A surface crowded with carboxylates and lysines is already well served by water, so a binder has to replace whatever hydrogen bonds it displaces while covering the few nonpolar side chains on offer. That was the problem posed by this site on a four-helix bundle protein from Bacteroidota, where a short acidic loop joins two helices. The binder was a nanobody, numbered here sequentially along its chain. Every structure and every change in binding described below came from prediction, and none was measured at the bench.

Target sequence: MFPFEQLEVYKKAYSANQKVYRLLKEKSTIPPFVKNQLGRACLSIMLNIAEGSAKVSARDRKNFFVIARGSAFECSALINFLYDEGEVTDILKVELYSAFDEISRMLFTMIRNLNN

Starting nanobody: QVQLVESGGGSVQAGGSLRLSCAASGSISSFRSMGWFRQAPGKEREGVAALLVKDGTTYYADSVKGRFTVSLDNAKNTVYLQMNSLKPEDTALYYCAAEPKSKYRSGGGGYPAYWGQGTQVTVSA

Modelled complex:
């Protein structure tokens, strides 16, 4: 078991990614370029958490977590856009927005702790 | 302006079924999404099941997937929630909710604009 697999922020990012994956697999009316952008942004969250957790220096870890947090913001923006365009239900929007908001808050705390 | 009226709640034994109905006072073609939320005592309100009015795409919370079915009757302006294999943890006040087709973004959180008064579902062990 890799250490990042026990991080709560990684588990939440993985779960959010599963929901996005299902959305993108099942919703054929979303234009491909939007699907690609959301898919890449969502994967970037969990992958940068995993890679950052492997770094020895605090500065390197922080850089990866900053990227992951930015990707959570990008995902939130894309989900809101898809919701406004009628591609995402109220329930899925609430679930994903809440998940990305929580992930962003956890990453913020982790980043601040690395500045000490 | 829009009124949502739930019905079909009640008490049932675990393993039983109930069908909730939600009648809308206006045309459901004016909505982007309709669905069901629930709130158990002492807990936060959570999404249960929803559909997109435009194309019928459905979404279910993981806790109810495979047991609950949301559907729409356009002619009756009514959305339904068929609840099968009910469990005591499904006990809650169930709300019908709807989001209008609006150019205005609802902002953070994204809860629907219109809500019914709720109908109680009680599942005994």
């Amino acid at each position: 078991m890799f250490p990042f697999e026990q991080l709560e922020v990684y588990k939440k990012a993985y779960s959010a990614n599963q929901k996005v994956y299902r959305l993108l697999k099942e919703k054929s009316t979303i234009p491909p370029f939007v699907k690609n952008q959301l898919g890449r942004a969502c994967l970037s969250i969990m992958l940068n958490i995993a890679e950052g957790s492997a770094k020895v220096s605090a500065r390197d870890r922080k850089n990866f977590f900053v990227i992951a947090r930015g990707s959570a913001f990008e995902c939130s923006a894309l989900i809101n856009f898809l919701y406004d365009e009628g591609e995402v239900t109220d329930i899925l929007k609430v679930e994903l927005y809440s998940a990305f908001d929580e992930i962003s808050r956890m990453l913020f705390t982790m980043i601040r702790n690395l500045n000490n | 302006q829009v009124q949502l009226v739930e019905s079909g709640g009640g008490s049932v034994q675990a393993g039983g079924s109930l069908r909730l109905s939600c009648a809308a006072s206006g045309s459901i073609s004016s909505f982007r999404s309709m669905g069901w939320f629930r709130q158990a005592p002492g807990k936060e309100r959570e999404g249960v099941a929803a559909l997109l009015v435009k194309d019928g795409t459905t979404y279910y919370a993981d806790s109810v997937k495979g047991r609950f079915t949301v559907s729409l009757d356009n002619a009756k302006n009514t959305v339904y929630l068929q609840m099968n294999s009910l469990k005591p943890e499904d006990t809650a006040l169930y709300y019908c909710a709807a989001e209008p087709k609006s150019k205005y973004r609802s902002g953070g959180g994204g809860y629907p604009a219109y809500w019914g008064q709720g109908t109680q579902v009680t599942v005994s062990a």

In the starting model, the nanobody's CDR2 lay along the target's Gly86 to Thr89 loop and the helix that follows it, while framework Phe37 rested against target Ile91. CDR1 reached target Tyr83, Asp84 and Asp90, and CDR3 extended to target Lys93 and Val94. Each trial was built on the best design so far, the incumbent, and compared with it.

Trial 1 made the CDR3 substitution E99D, which was favored by the calculation. Binder Glu99 had only packed against target Tyr83, whereas Asp99 also hydrogen bonded to it, and binder Ser33 settled against target Asp90. With the charge unchanged, the gain plausibly came from the shorter side chain placing its carboxylate better. This design became the incumbent.

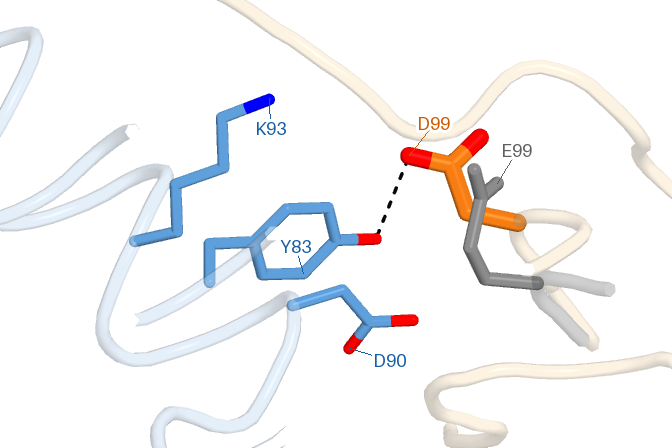
E99D near target Tyr83, Asp90 and Lys93, with the old side chain in gray, the new one in orange and target residues in blue. Here and below, any dashes link polar atoms that lie close in one sampled model; the discussion ignores those that don't recur across predictions.

Trial 2 tested G109P in CDR3, and the calculation was indifferent. Binder Gly109 had grazed target Lys93 and Tyr97, and the proline ring lay against Tyr97. Proline often pairs well with aromatic rings, but this contact brought no evident benefit, and Gly109 stayed.

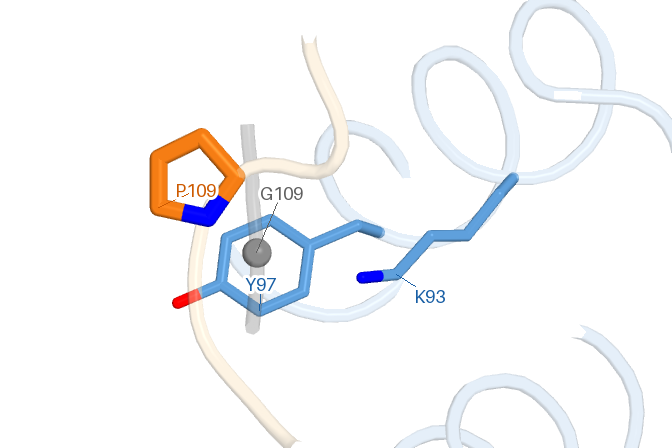
G109P beside target Lys93 and Tyr97.

In trial 3, A50D in CDR2 was strongly favored. Binder Ala50 had packed against target Thr89 and Ile91. Asp50 kept that packing and added hydrogen bonds to Thr89 and to the backbone of target Asp90 and Ile91. Those two residues begin a helix, where backbone NH groups lack partners within the helix, so the carboxylate probably acted as a cap. That apparently outweighed the nearby negative charge of Asp90. In CDR1, Arg32 gave up target Asp84 for a hydrogen bond to Tyr83, and Ser33 lost its bond to the Asp90 backbone. Asp50 was carried forward.

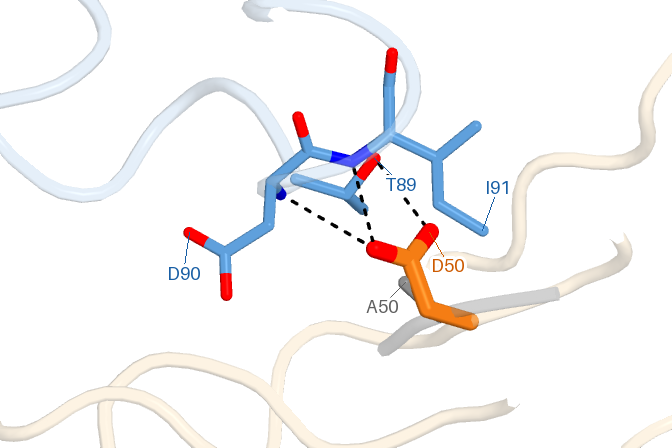
A50D beside target Thr89, Asp90 and Ile91.

Trial 4 changed the same position with D50F, which the calculation strongly disfavored. No reliable bound arrangement emerged, so there were no new contacts to read. A phenyl ring cannot accept the hydrogen bonds that binder Asp50 had made around target Thr89, and it may also have been too large for the space. Asp50 remained.

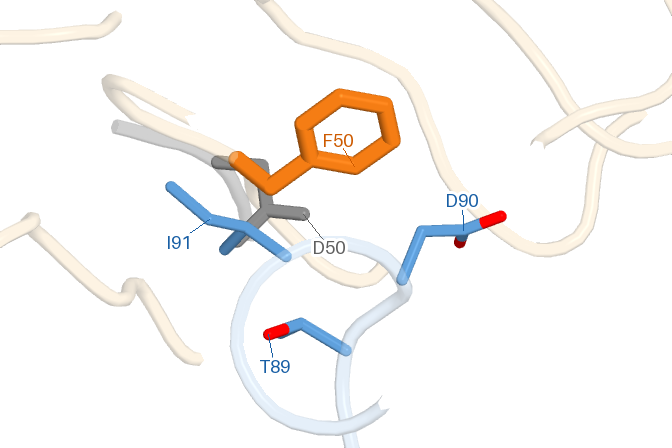
D50F with target Thr89, Asp90 and Ile91.

Trial 5 combined T57S in CDR2 with K103R and Y104R in CDR3, and the set was favored. Binder Tyr104 had scarcely reached target Asp84, but Arg104 formed a salt bridge with target Glu85. Ser57 loosened the threonine's packing on target Lys27, and Arg103 found no lasting partner where the lysine had brushed Asp84. The salt bridge to the acidic loop was the likeliest explanation, although no trial isolated it. All three substitutions entered the incumbent.

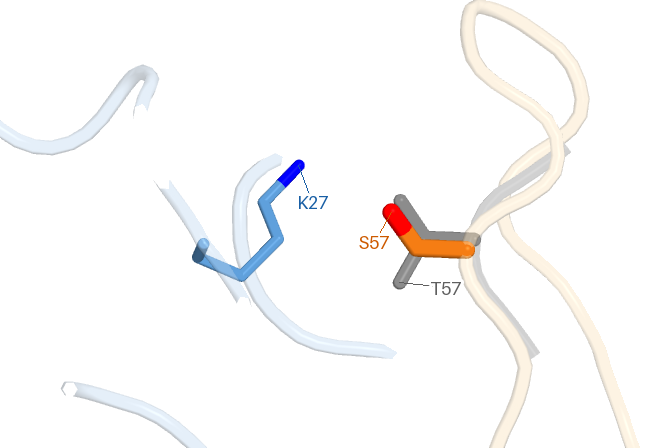
T57S next to target Lys27.

Y111F, in trial 6, was neither favored nor disfavored. Both rings packed against target Val94 from CDR3, suggesting that the hydroxyl contributed little. Binder Arg105 also picked up a salt bridge to target Asp90, to no net effect, and Tyr111 was retained.

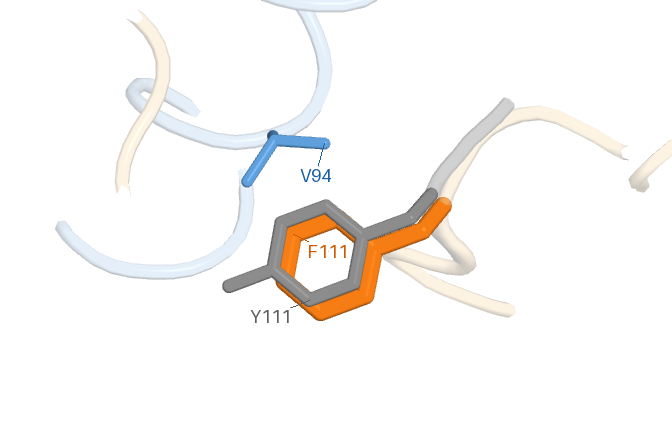
Y111F against target Val94.

Trial 7 introduced S106G in CDR3 and came out level with the incumbent. Binder Ser106 had held no steady contact, while Gly106 made a backbone hydrogen bond to target Asn80. An exposed bond of this kind may do little more than replace one to water. The substitution was not kept.

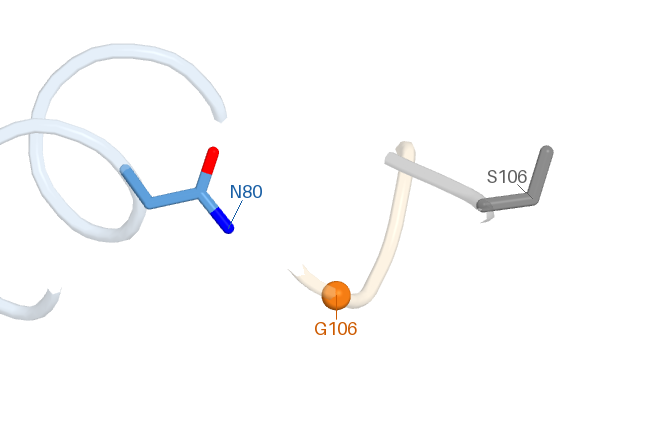
S106G near target Asn80, with the old binder laid onto the new pose.

Trial 8 brought together K54L and S57H in CDR2 and P112I in CDR3, and the calculation showed no preference. Binder Leu54 lost the lysine's salt bridge to target Glu87, and Ile112 lost the proline's packing on target Asp90. His57 reached farther than serine, hydrogen bonding to target Glu26 and packing against it and Lys27. Gains and losses may have cancelled, or all may have been minor. The incumbent stood.

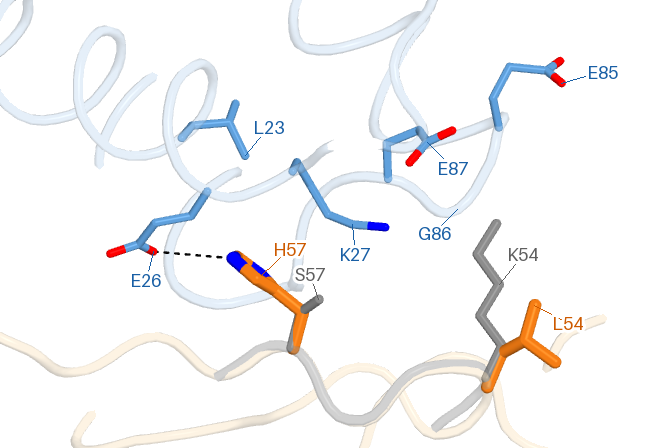
S57H and K54L with target Leu23, Glu26, Lys27, Glu85, Gly86 and Glu87.

In trial 9, the CDR3 pair R105G and G108K was also neutral. Binder Arg105 had packed on target Asn80 and Lys93, at the price of bringing two positive charges together. Gly105 shed both the packing and the repulsion but kept the backbone hydrogen bond to target Asp84. Lys108 made no persistent contact where glycine had skimmed Lys93. Neither was adopted.

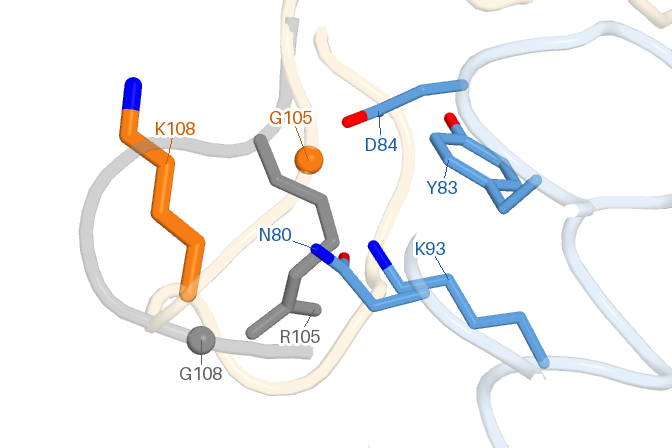
R105G and G108K near target Asn80, Tyr83, Asp84 and Lys93.

Trial 10 paired R32K in CDR1 with G109S in CDR3, leaving predicted binding about where it was. Binder Lys32 preserved the packing on target Tyr83 and Gly86 and the bond to the Tyr83 backbone, but lost arginine's bond to the Tyr83 side chain. Ser109 leaned on target Tyr97, much as proline had. Both were set aside.

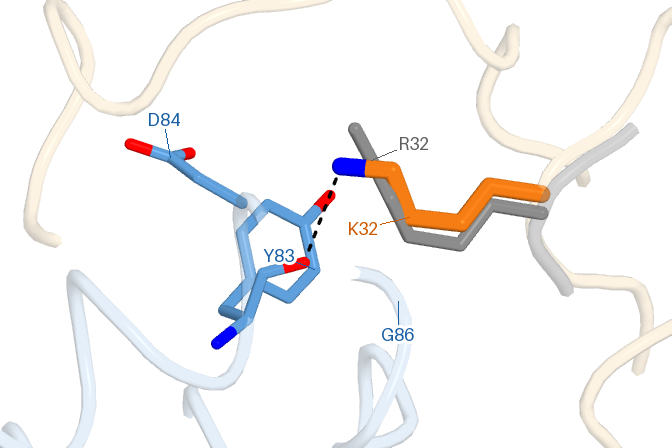
R32K beside target Tyr83, Asp84 and Gly86.

Trial 11 made L52N in CDR2 with Y111E and P112A in CDR3, a combination heavily disfavored by the calculation. Binder Leu52 had covered the target loop from Gly86 to Thr89, and Asn52 offered only a hydrogen bond to the Gly86 backbone. Glu111 and Ala112 lost touch with target Val94 and Asp90, respectively, and binder Tyr59 slipped off Thr89. Losing nonpolar cover in several places while adding an acid near an acidic surface could explain the drop, but the shares could not be separated. The incumbent was kept.

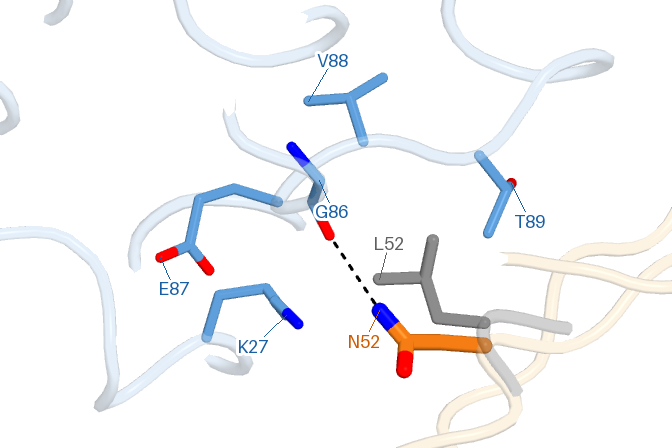
L52N with target Lys27 and the loop from Gly86 to Thr89.

The CDR2 substitutions D50L, L52Y and S57H, in trial 12, were strongly disfavored, and the model could not place the nanobody with confidence. Binder Leu50 could not reproduce the aspartate's hydrogen bonds, and Tyr52 put a larger ring where leucine had fitted the target loop. His57 had been tolerated in trial 8, so suspicion fell on the other two. None was retained.

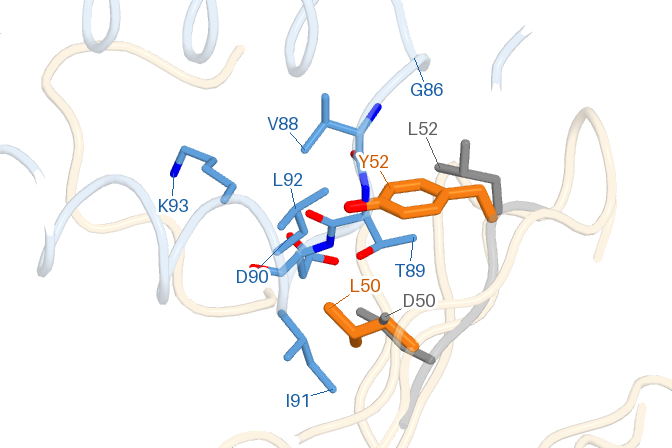
L52Y and D50L near target Gly86 and Val88 to Lys93, with the variant laid onto the earlier design's pose.

Trial 13 tried D50Y with Y59P, both in CDR2, and was disfavored by a wide margin. Again no dependable complex was predicted. Besides removing the carboxylate at binder position 50, the pair removed Tyr59, which had packed on target Thr89, Ile91, Leu92 and Glu95 and hydrogen bonded to Glu95. Proline could also have distorted the binder's strand. Either substitution might have sufficed, and both were discarded.

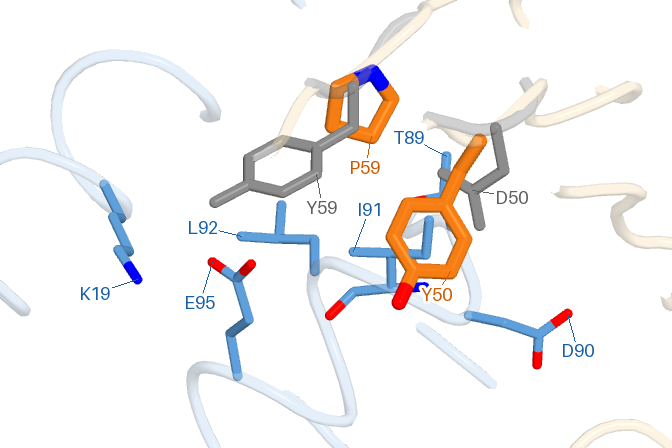
Y59P and D50Y near target Lys19, Thr89 to Leu92 and Glu95, with the variant laid onto the earlier design's pose.

Trial 14 examined R32K alone, and the calculation rated it about equal to the incumbent. As before, binder Lys32 kept the packing on target Tyr83 and Gly86 and the backbone bond. The bond to the Tyr83 side chain therefore seemed dispensable in this setting. Arg32 stayed.

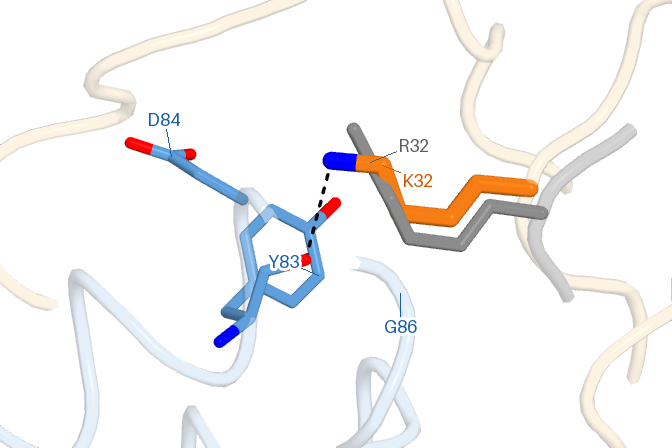
R32K on its own, with target Tyr83, Asp84 and Gly86.

In trial 15, S57F in CDR2 with Y111A in CDR3 made no appreciable difference. Where binder Ser57 had hardly met the target, Phe57 packed against target Arg22, Leu23, Glu26, Lys27, Thr89 and Leu92. Ala111 lost target Val94. Binder Arg105 gained polar contacts with target Tyr83, Asp90 and Lys93, while Ser33 lost its bond to Asp90 and Tyr59 its packing on Thr89. The new ring may merely have paid for these losses, and the pair was not carried forward.

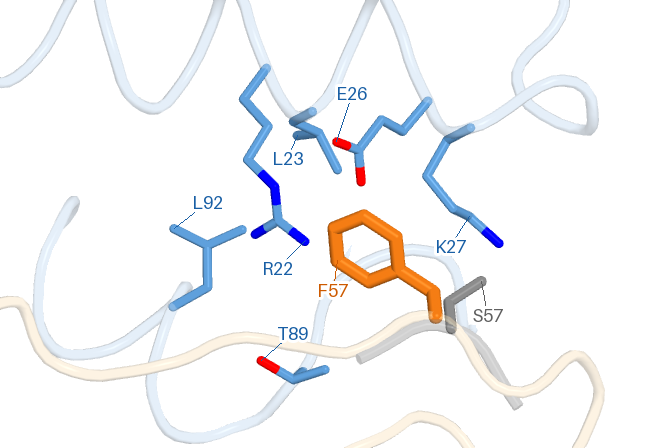
S57F among target Arg22, Leu23, Glu26, Lys27, Thr89 and Leu92.

R105I in CDR3, trial 16, drew no preference either way. Binder Ile105 extended the arginine's packing on target Asn80 and Lys93 to Tyr83 and Asp84, and removed the charge clash with Lys93. The backbone bond to Asp84 persisted with arginine, glycine and isoleucine, suggesting that the main chain mattered more here than the side chain. Arg105 remained.

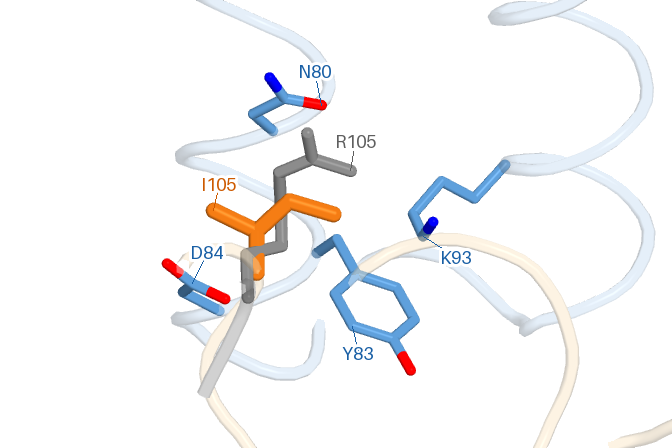
R105I with target Asn80, Tyr83, Asp84 and Lys93.

Trial 17 joined S106G and G109P in CDR3, and the calculation favored the pair. Binder Gly106 made a backbone hydrogen bond to target Asp84, which serine had not. Pro109 packed on target Tyr97 and formed a main-chain bond with Val94, and binder Gly110 bonded through its backbone to target Tyr83. Binder Arg32 gained a salt bridge to target Asp90 but lost its bond to the Tyr83 backbone, and Asp99 lost its bond to Tyr83 too.

Each substitution had been neutral alone, though G109P was tested on an earlier incumbent. Glycine's freedom and proline's rigidity may together have let the loop present its backbone to the target. Both were carried forward.

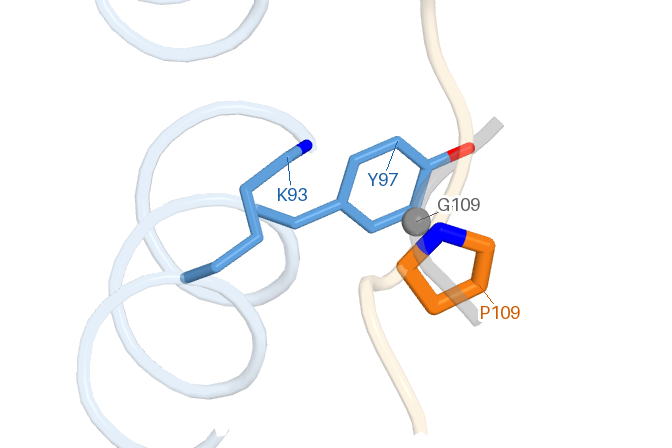
G109P in trial 17, beside target Lys93 and Tyr97.

Trial 18 applied D50A in CDR2 with R104Y and R105G in CDR3, and was sharply disfavored. Binder Ala50 still packed on target Thr89 and Ile91 but made no hydrogen bonds. Tyr104 exchanged the salt bridge with target Glu85 for packing on Asp84, and Gly105 kept its backbone bond while losing target Tyr83. Binder Arg32 lost its salt bridge to target Asp90, and new CDR1 bonds to the target backbone did not compensate. Given trial 3, the loss of Asp50 was probably the main cause, though it was not isolated here. The incumbent held.

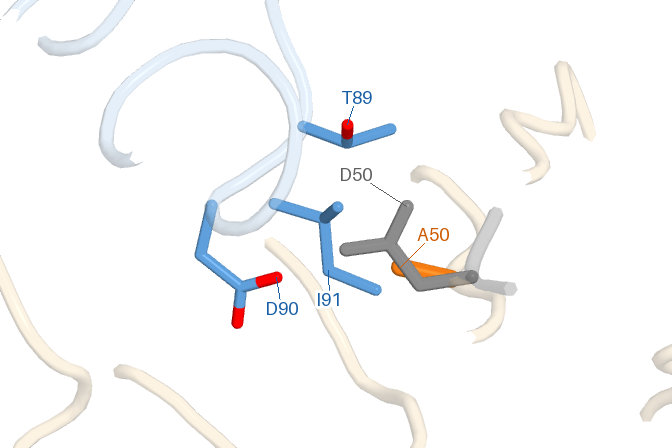
D50A beside target Thr89, Asp90 and Ile91.

The best design overall was the one from trial 17, carrying A50D, T57S, E99D, K103R, Y104R, S106G and G109P. The calculation favored it strongly over the starting nanobody and modelled its interface with confidence.

Final nanobody: QVQLVESGGGSVQAGGSLRLSCAASGSISSFRSMGWFRQAPGKEREGVADLLVKDGSTYYADSVKGRFTVSLDNAKNTVYLQMNSLKPEDTALYYCAADPKSRRRGGGPGYPAYWGQGTQVTVSA

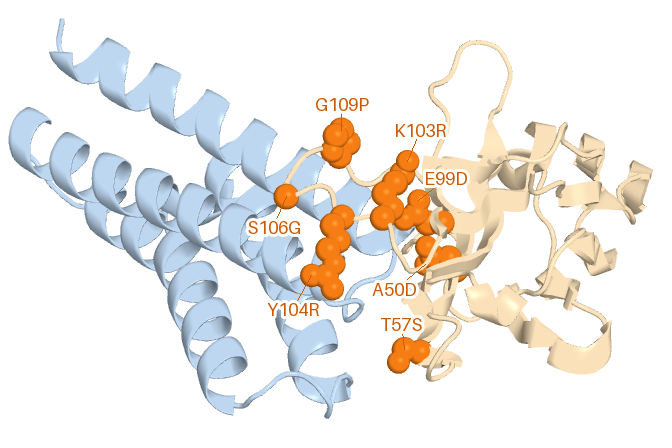
The whole final complex, with the target in pale blue, the binder in pale orange and side chains that differ from the start as orange spheres.

Against this target, the predictions favored above all an aspartate at binder position 50, hydrogen bonded to target Thr89 and the backbone of Asp90 and Ile91. Around it, the best design kept nonpolar cover, with Leu52 on the target loop, Phe37 on Ile91, and Tyr59 across Ile91, Leu92 and Glu95, although none of these was tested singly. The predictions also favored aspartate over glutamate at 99, a set that placed Arg104 opposite target Glu85, and a CDR3 with Gly106 and Pro109 whose backbone bonded to the target. Position 32 accepted either long basic side chain, and positions 57 and 105 tolerated varied ones, where extra packing brought no evident gain. They argued against alanine or a bulky nonpolar or aromatic residue at 50, and against stripping the packing at 52, 111 and 112 all at once.